# Mutations in a minibinder against OsmC

The target was osmotically inducible protein OsmC from Actinomycetes.

Target sequence: MAELHVDVRVAAGSRVGDLSPAYVIPHPWTDGGIAVEGGGTGAHLLLTAVACCVLNDVFREAEPGIPVDGVLVGASGDFDSETWSTTAIDYDVSIDSPEAGDVIARLLETVEIVAEIPRVVRGDVTVSRR

Starting binder sequence: MSAEERRLIRILRILKREIRRVADESNRNRHNKERYRELRAELYSLVDIHIATKRRLEEVREAQ

Computed backbone of the complex, before any changes:
Amino acid sequence: MAELHVDVRVAAGSRVGDLSPAYVIPHPWTDGGIAVEGGGTGAHLLLTAVACCVLNDVFREAEPGIPVDGVLVGASGDFDSETWSTTAIDYDVSIDSPEAGDVIARLLETVEIVAEIPRVVRGDVTVSRR
Amino acid sequence: MSAEERRLIRILRILKREIRRVADESNRNRHNKERYRELRAELYSLVDIHIATKRRLEEVREAQ
Repeated sequence: MAELHVDVRVAAGSRVGDLSPAYVIPHPWTDGGIAVEGGGTGAHLLLTAVACCVLNDVFREAEPGIPVDGVLVGASGDFDSETWSTTAIDYDVSIDSPEAGDVIARLLETVEIVAEIPRVVRGDVTVSRR
Repeated sequence: MSAEERRLIRILRILKREIRRVADESNRNRHNKERYRELRAELYSLVDIHIATKRRLEEVREAQ
């Protein structure tokens, strides 16, 4: 009974070329959309939602004047192969920008704190059938 | 865990809650240019304090 390790990567802008995407999602901030590298299982789609939320929040929080050329977000988790439950989701963020490292560090800190989907995952959300 | 470590962790929790509140408020005021600018300045100030507090916590943990 092994844990199933699941990885996804999402990218927009200058980082799209880093991926061999399975599909592309329309994106209000970039003409090329969000490239998604990963599978279509529920676990992959959960991680994709986390990664895309982070990616979109980078663009939104940068709107006041931080130029963002591209974003790459990887998300991963270990899922129990029988129950499909997990206790941890990790992500990483790479930002292409001409801005100084301390400006980008502040942006990432803001995004880490404010991202809505990771906040929902960290809290208790009731899911029910109507 | 030391008393200083517990204090810093509590401060970080309070800062995160406040940062989230100010960020949400700024989004609700995107159309009010003056108010949005004020809220973004407040947000950046809180985030800078959060970064400094995280750094201090790391220092405290390394000294133990």

All structures and mutation effects described here were predicted by computer, and none was measured in a laboratory.

## Round 1: Lys16 to Phe and Ala23 to Ile

Mutating binder Lys16 to Phe and Ala23 to Ile gave a large predicted loss against the starting design, which remained the parent. In the binder's first helix, Lys16 had rested on target Ile113, while Ala23 only grazed target Val114. The variant could not be placed reliably on the target, and neither mutation could be blamed individually.

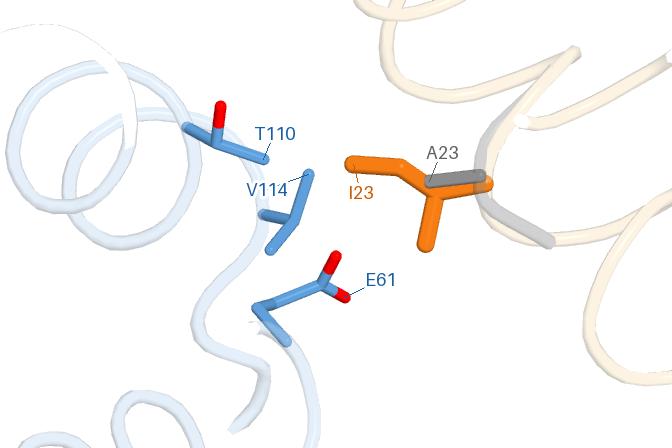
Ala23 to Ile, overlaid on the parent's pose near target Glu61, Thr110 and Val114, with the old side chain gray, the new one orange and target residues blue. In every panel, a dashed line is a polar contact in that particular model; a bond that most other predictions lack is treated as absent in the text.

## Round 2: Ile51 to Met

Ile51 to Met scored above the parent and was carried forward. From the binder's second helix, Ile51 had touched only target Glu109, whereas Met51 also reached Ala105 and Arg106. The longer, more flexible side chain probably lay more fully along this target helix.

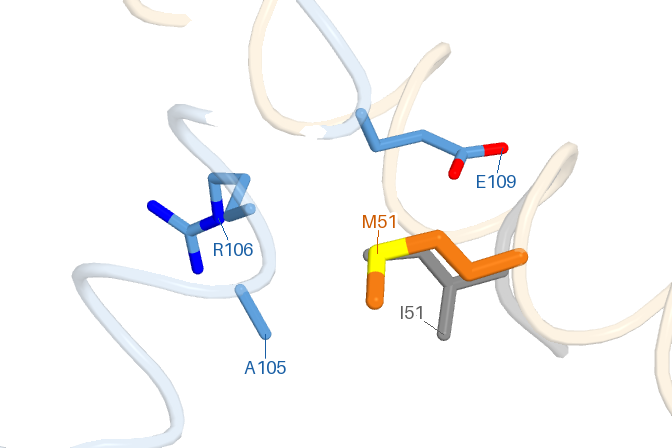
Ile51 to Met beside target Ala105, Arg106 and Glu109.

## Round 3: Val47 to Tyr and Met51 to Gln

Val47 to Tyr with Met51 to Gln was computed to be strongly unfavorable and was discarded. Val47 had nestled against target Arg106, Glu109 and Thr110, one helical turn from binder Met51. No dependable complex emerged. Tyrosine may have crowded that site, or polar glutamine may have replaced methionine's packing poorly.

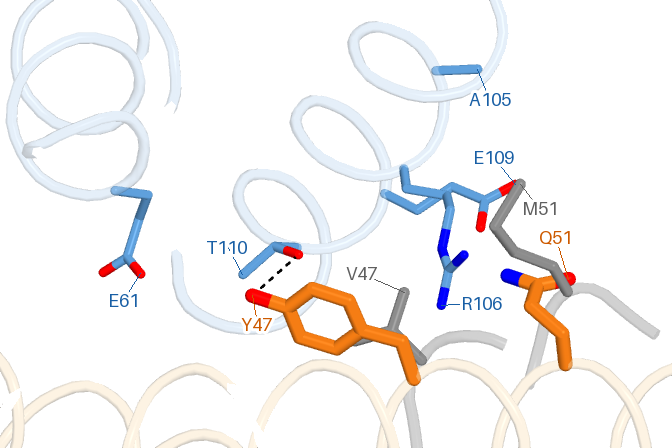
Val47 to Tyr and Met51 to Gln near target Ala105, Arg106, Glu109 and Thr110.

## Round 4: Arg20 to Asp and Val47 to Trp

The variant carrying Arg20 to Asp and Val47 to Trp scored far below the parent and was dropped. Arg20 had hydrogen-bonded to the backbone of target Ile113, close to the target's positive Arg119 and Arg122. Aspartate would suit those charges but has less reach, and tryptophan may have overfilled the valine site. The variant's placement was too uncertain to check either idea.

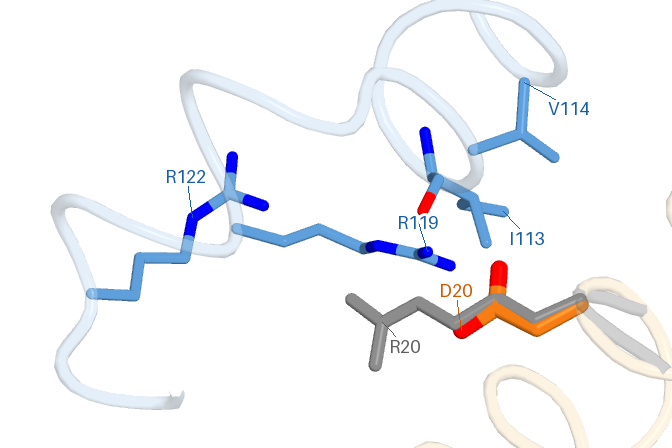
Arg20 to Asp, overlaid on the parent's pose near target Ile113, Val114, Arg119 and Arg122.

## Round 5: Val47 to Ile

The predicted effect of Val47 to Ile was negative, so valine stayed. Both side chains contacted target Arg106, Glu109 and Thr110. Because isoleucine adds just one methylene group, the loss suggested a closely fitted site with little spare room.

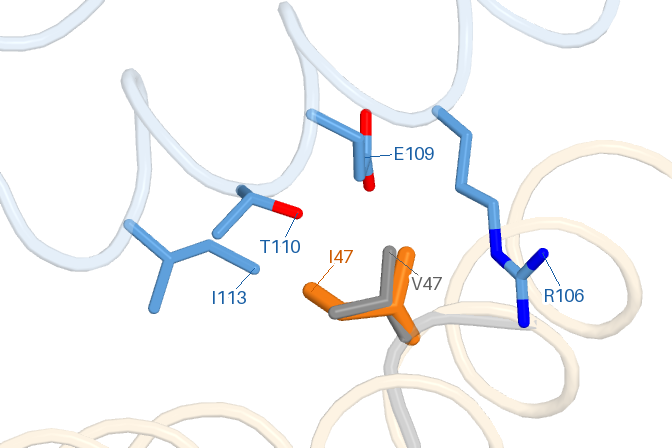
Val47 to Ile among target Arg106, Glu109, Thr110 and Ile113.

## Round 6: Lys16 to Gln and Arg40 to Asp

Lys16 to Gln and Arg40 to Asp together produced a large predicted loss and were not kept. Arg40, in the second helix, had formed a salt bridge with target Glu61, hydrogen-bonded to its backbone and leaned on target Pro64. Aspartate could plausibly repel that glutamate, but the variant had no trustworthy bound arrangement, and removing the charge of Lys16 may also have mattered.

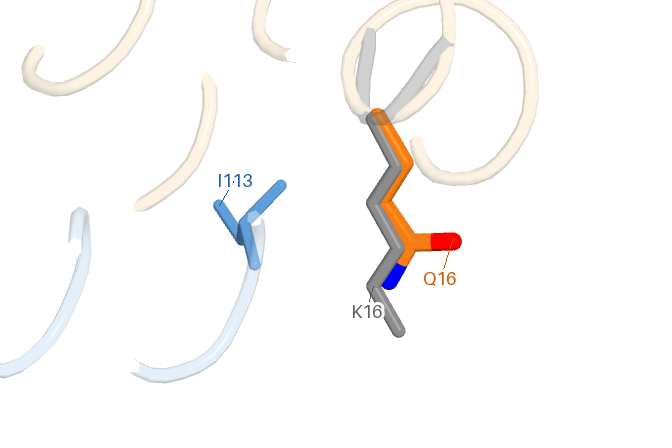
Lys16 to Gln, overlaid on the parent's pose beside target Ile113.

## Round 7: Lys16 to Leu

On its own, Lys16 to Leu scored far below the parent, and lysine was retained. Leucine lay against target Ile113 as lysine had, so the contacts did not explain the loss. The position may need length or positive charge more than it needs hydrophobicity.

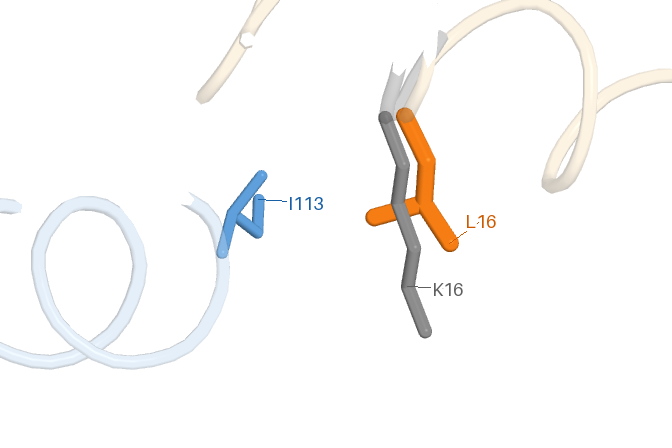
Lys16 to Leu beside target Ile113.

## Round 8: Ile19 to Val and Val47 to Gln

Combining Ile19 to Val with Val47 to Gln had a strongly negative predicted effect, leaving the parent unchanged. Ile19 had been part of the binder's cluster around target Ile113. Shortening it may have loosened that cluster, while glutamine put a longer, polar side chain at the apparently snug position 47. The variant's own contacts could not be established.

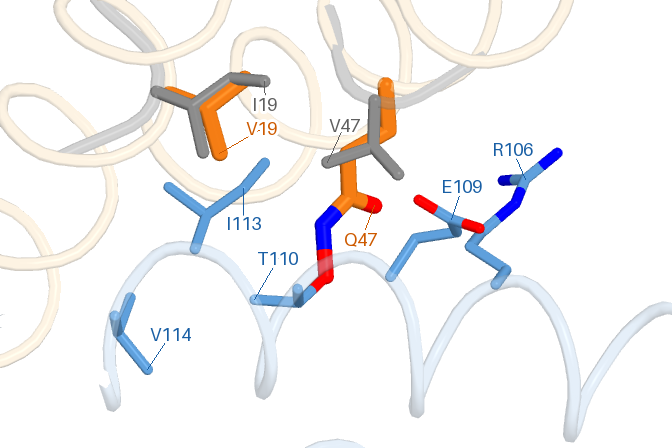
Ile19 to Val and Val47 to Gln near target Arg106, Glu109, Thr110 and Ile113.

## Round 9: Ser26 to Lys and Tyr36 to Phe

Ser26 to Lys with Tyr36 to Phe brought a predicted gain, and the variant became the parent. Ser26 had lacked a consistent partner, whereas Lys26 formed a salt bridge from the first helix to target Glu61. In the second helix, Phe36 preserved tyrosine's contact with target Pro64 without the hydroxyl.

Binder Arg40 also gave up its salt bridge to target Glu61 and added hydrogen bonds to the backbone of target Ala62, Glu63 and Pro64. The new lysine may have freed it to engage the helix end and loop, although the two mutations were not separated.

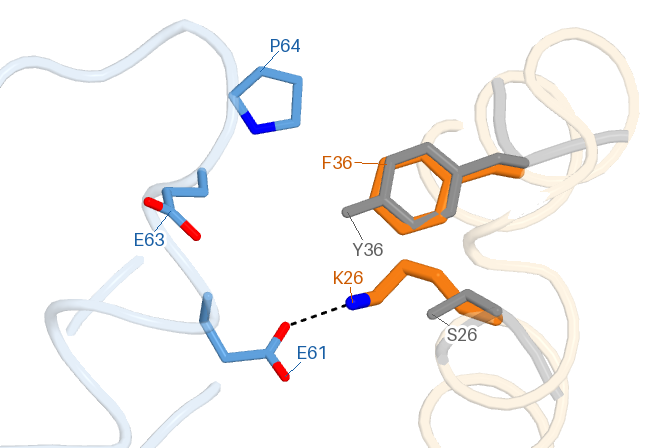
Ser26 to Lys and Tyr36 to Phe near target Glu61, Glu63 and Pro64.

## Round 10: Tyr44 to Glu

Tyr44 to Glu was computed to be unfavorable and was set aside. This second-helix position still touched target Arg106, but the glutamate made no salt bridge with it. A new hydrogen bond from binder Asn27 to target Glu61 did not compensate. The ring probably offered arginine a better packing surface.

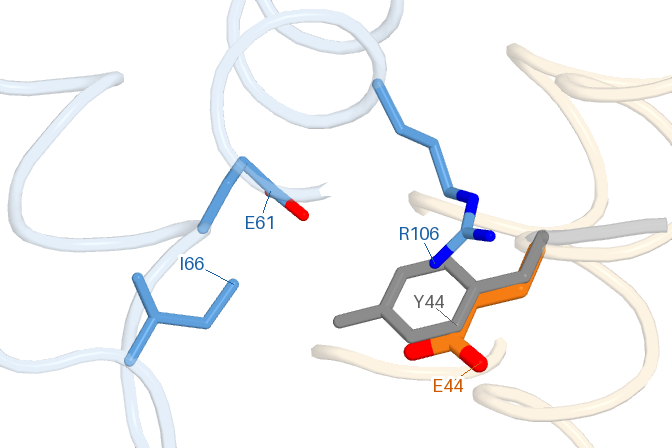
Tyr44 to Glu near target Glu61, Ile66 and Arg106.

## Round 11: Lys16 to Arg and Arg20 to Ile

Lys16 to Arg and Arg20 to Ile jointly scored above the parent, and both were adopted. Arg16 kept the positive charge and the contact with target Ile113. Ile20 still packed against target Ile113 and Arg119, losing the backbone hydrogen bond but removing a positive charge near target Arg119 and Arg122. Reduced repulsion was a plausible cause, though Arg16 may have contributed.

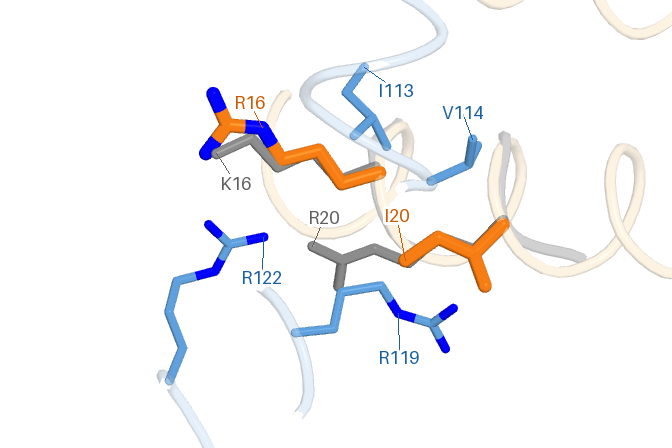
Lys16 to Arg and Arg20 to Ile near target Ile113, Val114, Arg119 and Arg122.

## Round 12: Ala23 to Phe and Val47 to Trp

Ala23 to Phe plus Val47 to Trp led to a large predicted loss and was rejected. In the parent, Ala23 sat against target Val114, and Val47 against target Arg106, Glu109 and Thr110. No reliable binding mode was found for the variant. A large ring at either position could have held the binder's helices away from the target.

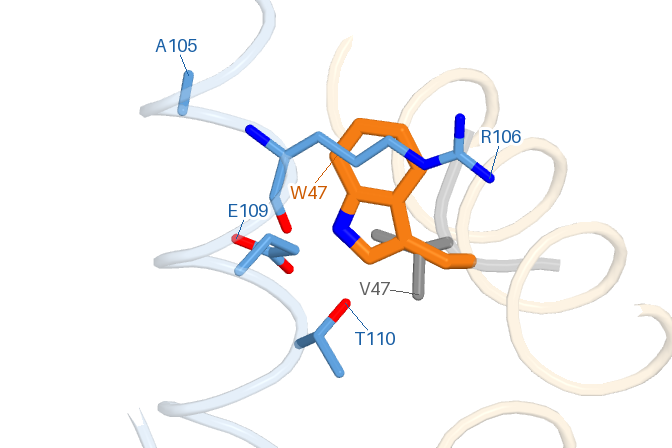
Val47 to Trp near target Ala105, Arg106, Glu109 and Thr110.

## Round 13: Asn27 to Trp and Tyr44 to Glu

With Asn27 to Trp and Tyr44 to Glu, the design scored below the parent and was not retained. Position 27 exchanged a hydrogen bond to target Glu61 for packing against Arg60, while Glu44 stayed on target Arg106. Binder Ile20 and Leu43 gained contacts with target Val114 and Thr110, respectively, but Arg40 lost its hydrogen bonds to the target backbone at Glu61, Ala62 and Glu63. Since Glu44 had already been unfavorable alone, the tryptophan's effect remained unclear.

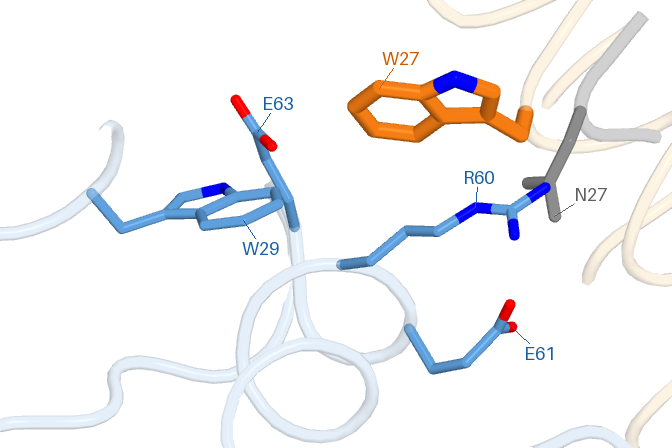
Asn27 to Trp near target Trp29, Arg60, Glu61 and Glu63.

## Round 14: Tyr44 to His and His50 to Phe

Tyr44 to His with His50 to Phe scored about level with the parent, which was kept. His44 maintained packing against target Arg106 and added a hydrogen bond to it. Phe50 stayed on target Ile113 but replaced a hydrogen bond to target Glu109 with packing.

Elsewhere, binder Arg16 gained a salt bridge with target Glu112 while approaching the target's like-charged Arg122. Binder Lys26 neared target Arg60, and binder Lys54 stopped packing against target Glu109. These changes may have offset one another.

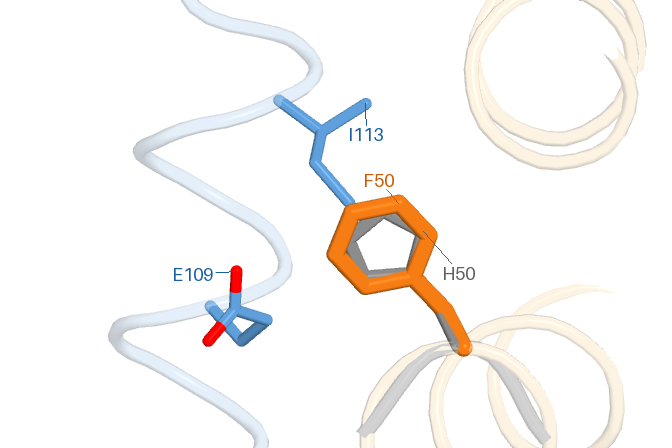
His50 to Phe beside target Glu109 and Ile113.

## Round 15: Val47 to Tyr and His50 to Arg

Val47 to Tyr and His50 to Arg were computed to be highly unfavorable as a pair, and neither was kept. Arginine could in principle pair with target Glu109, the hydrogen-bond partner of His50, but no credible complex was obtained. Crowding at position 47 was again a likely, though unisolated, cause.

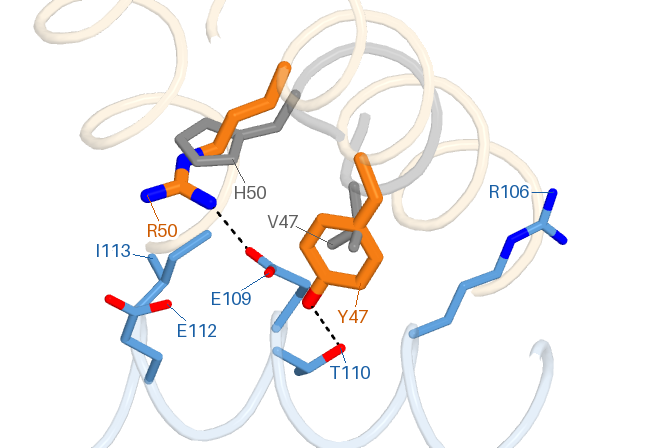
Val47 to Tyr and His50 to Arg near target Arg106, Glu109, Thr110, Glu112 and Ile113.

## Round 16: Arg16 to Trp and Tyr44 to Asp

The predicted effect of Arg16 to Trp with Tyr44 to Asp was negative, and the parent stood. Trp16 still touched target Ile113, and Asp44 added a salt bridge to target Arg106. However, binder Arg40 lost its hydrogen bonds to the backbone of target Ala62 and Pro64, along with its packing against that proline. These losses, or removal of the charge at 16 or the ring at 44, may have outweighed the new bridge.

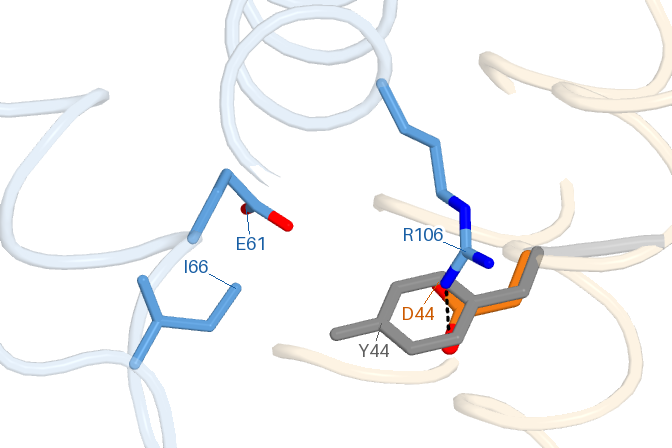
Tyr44 to Asp near target Glu61, Ile66 and Arg106.

## The design with Arg16, Ile20, Lys26, Phe36 and Met51

The best design scored far above the start and had a confidently predicted interface. It combined Ile51 to Met, Ser26 to Lys, Tyr36 to Phe, Lys16 to Arg and Arg20 to Ile.

Final binder sequence: MSAEERRLIRILRILRREIIRVADEKNRNRHNKERFRELRAELYSLVDIHMATKRRLEEVREAQ

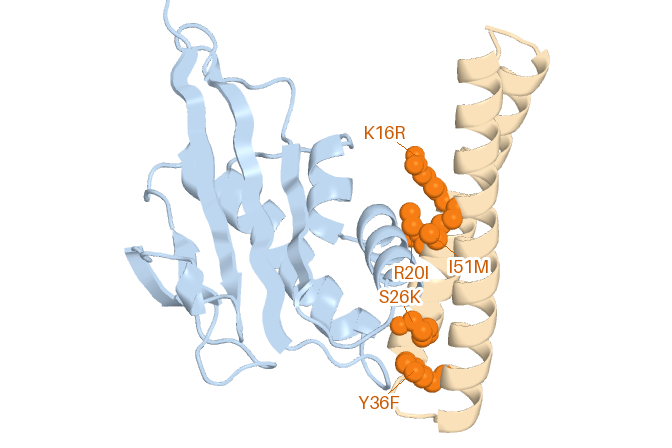
The whole final complex, with the target pale blue, the binder pale orange and side chains that differ from the start as orange spheres.

Along the target helix from Ala105 to Thr110, the predictions favored a compact valine at binder position 47, a flexible methionine at 51 and a ring at 44. Binder Asp48 and Lys54, never varied, paired with target Arg106 and Glu109, respectively. Around target Ile113 and Val114, the favored binder had a long positive side chain at 16, isoleucines at 19 and 20, a small Ala23 and His50, although Phe50 was tolerated alongside His44. At target Glu61 to Pro64, it used Lys26 for charge pairing, Asn27 and Arg40 for hydrogen bonds, and Phe36 for packing.

Single mutations argued against isoleucine at binder position 47, leucine at 16 and glutamate at 44. Less directly, paired mutations suggested avoiding aromatic or longer polar residues at 47, bulk at 23, other uncharged residues at 16 and aspartate at 40 or 44.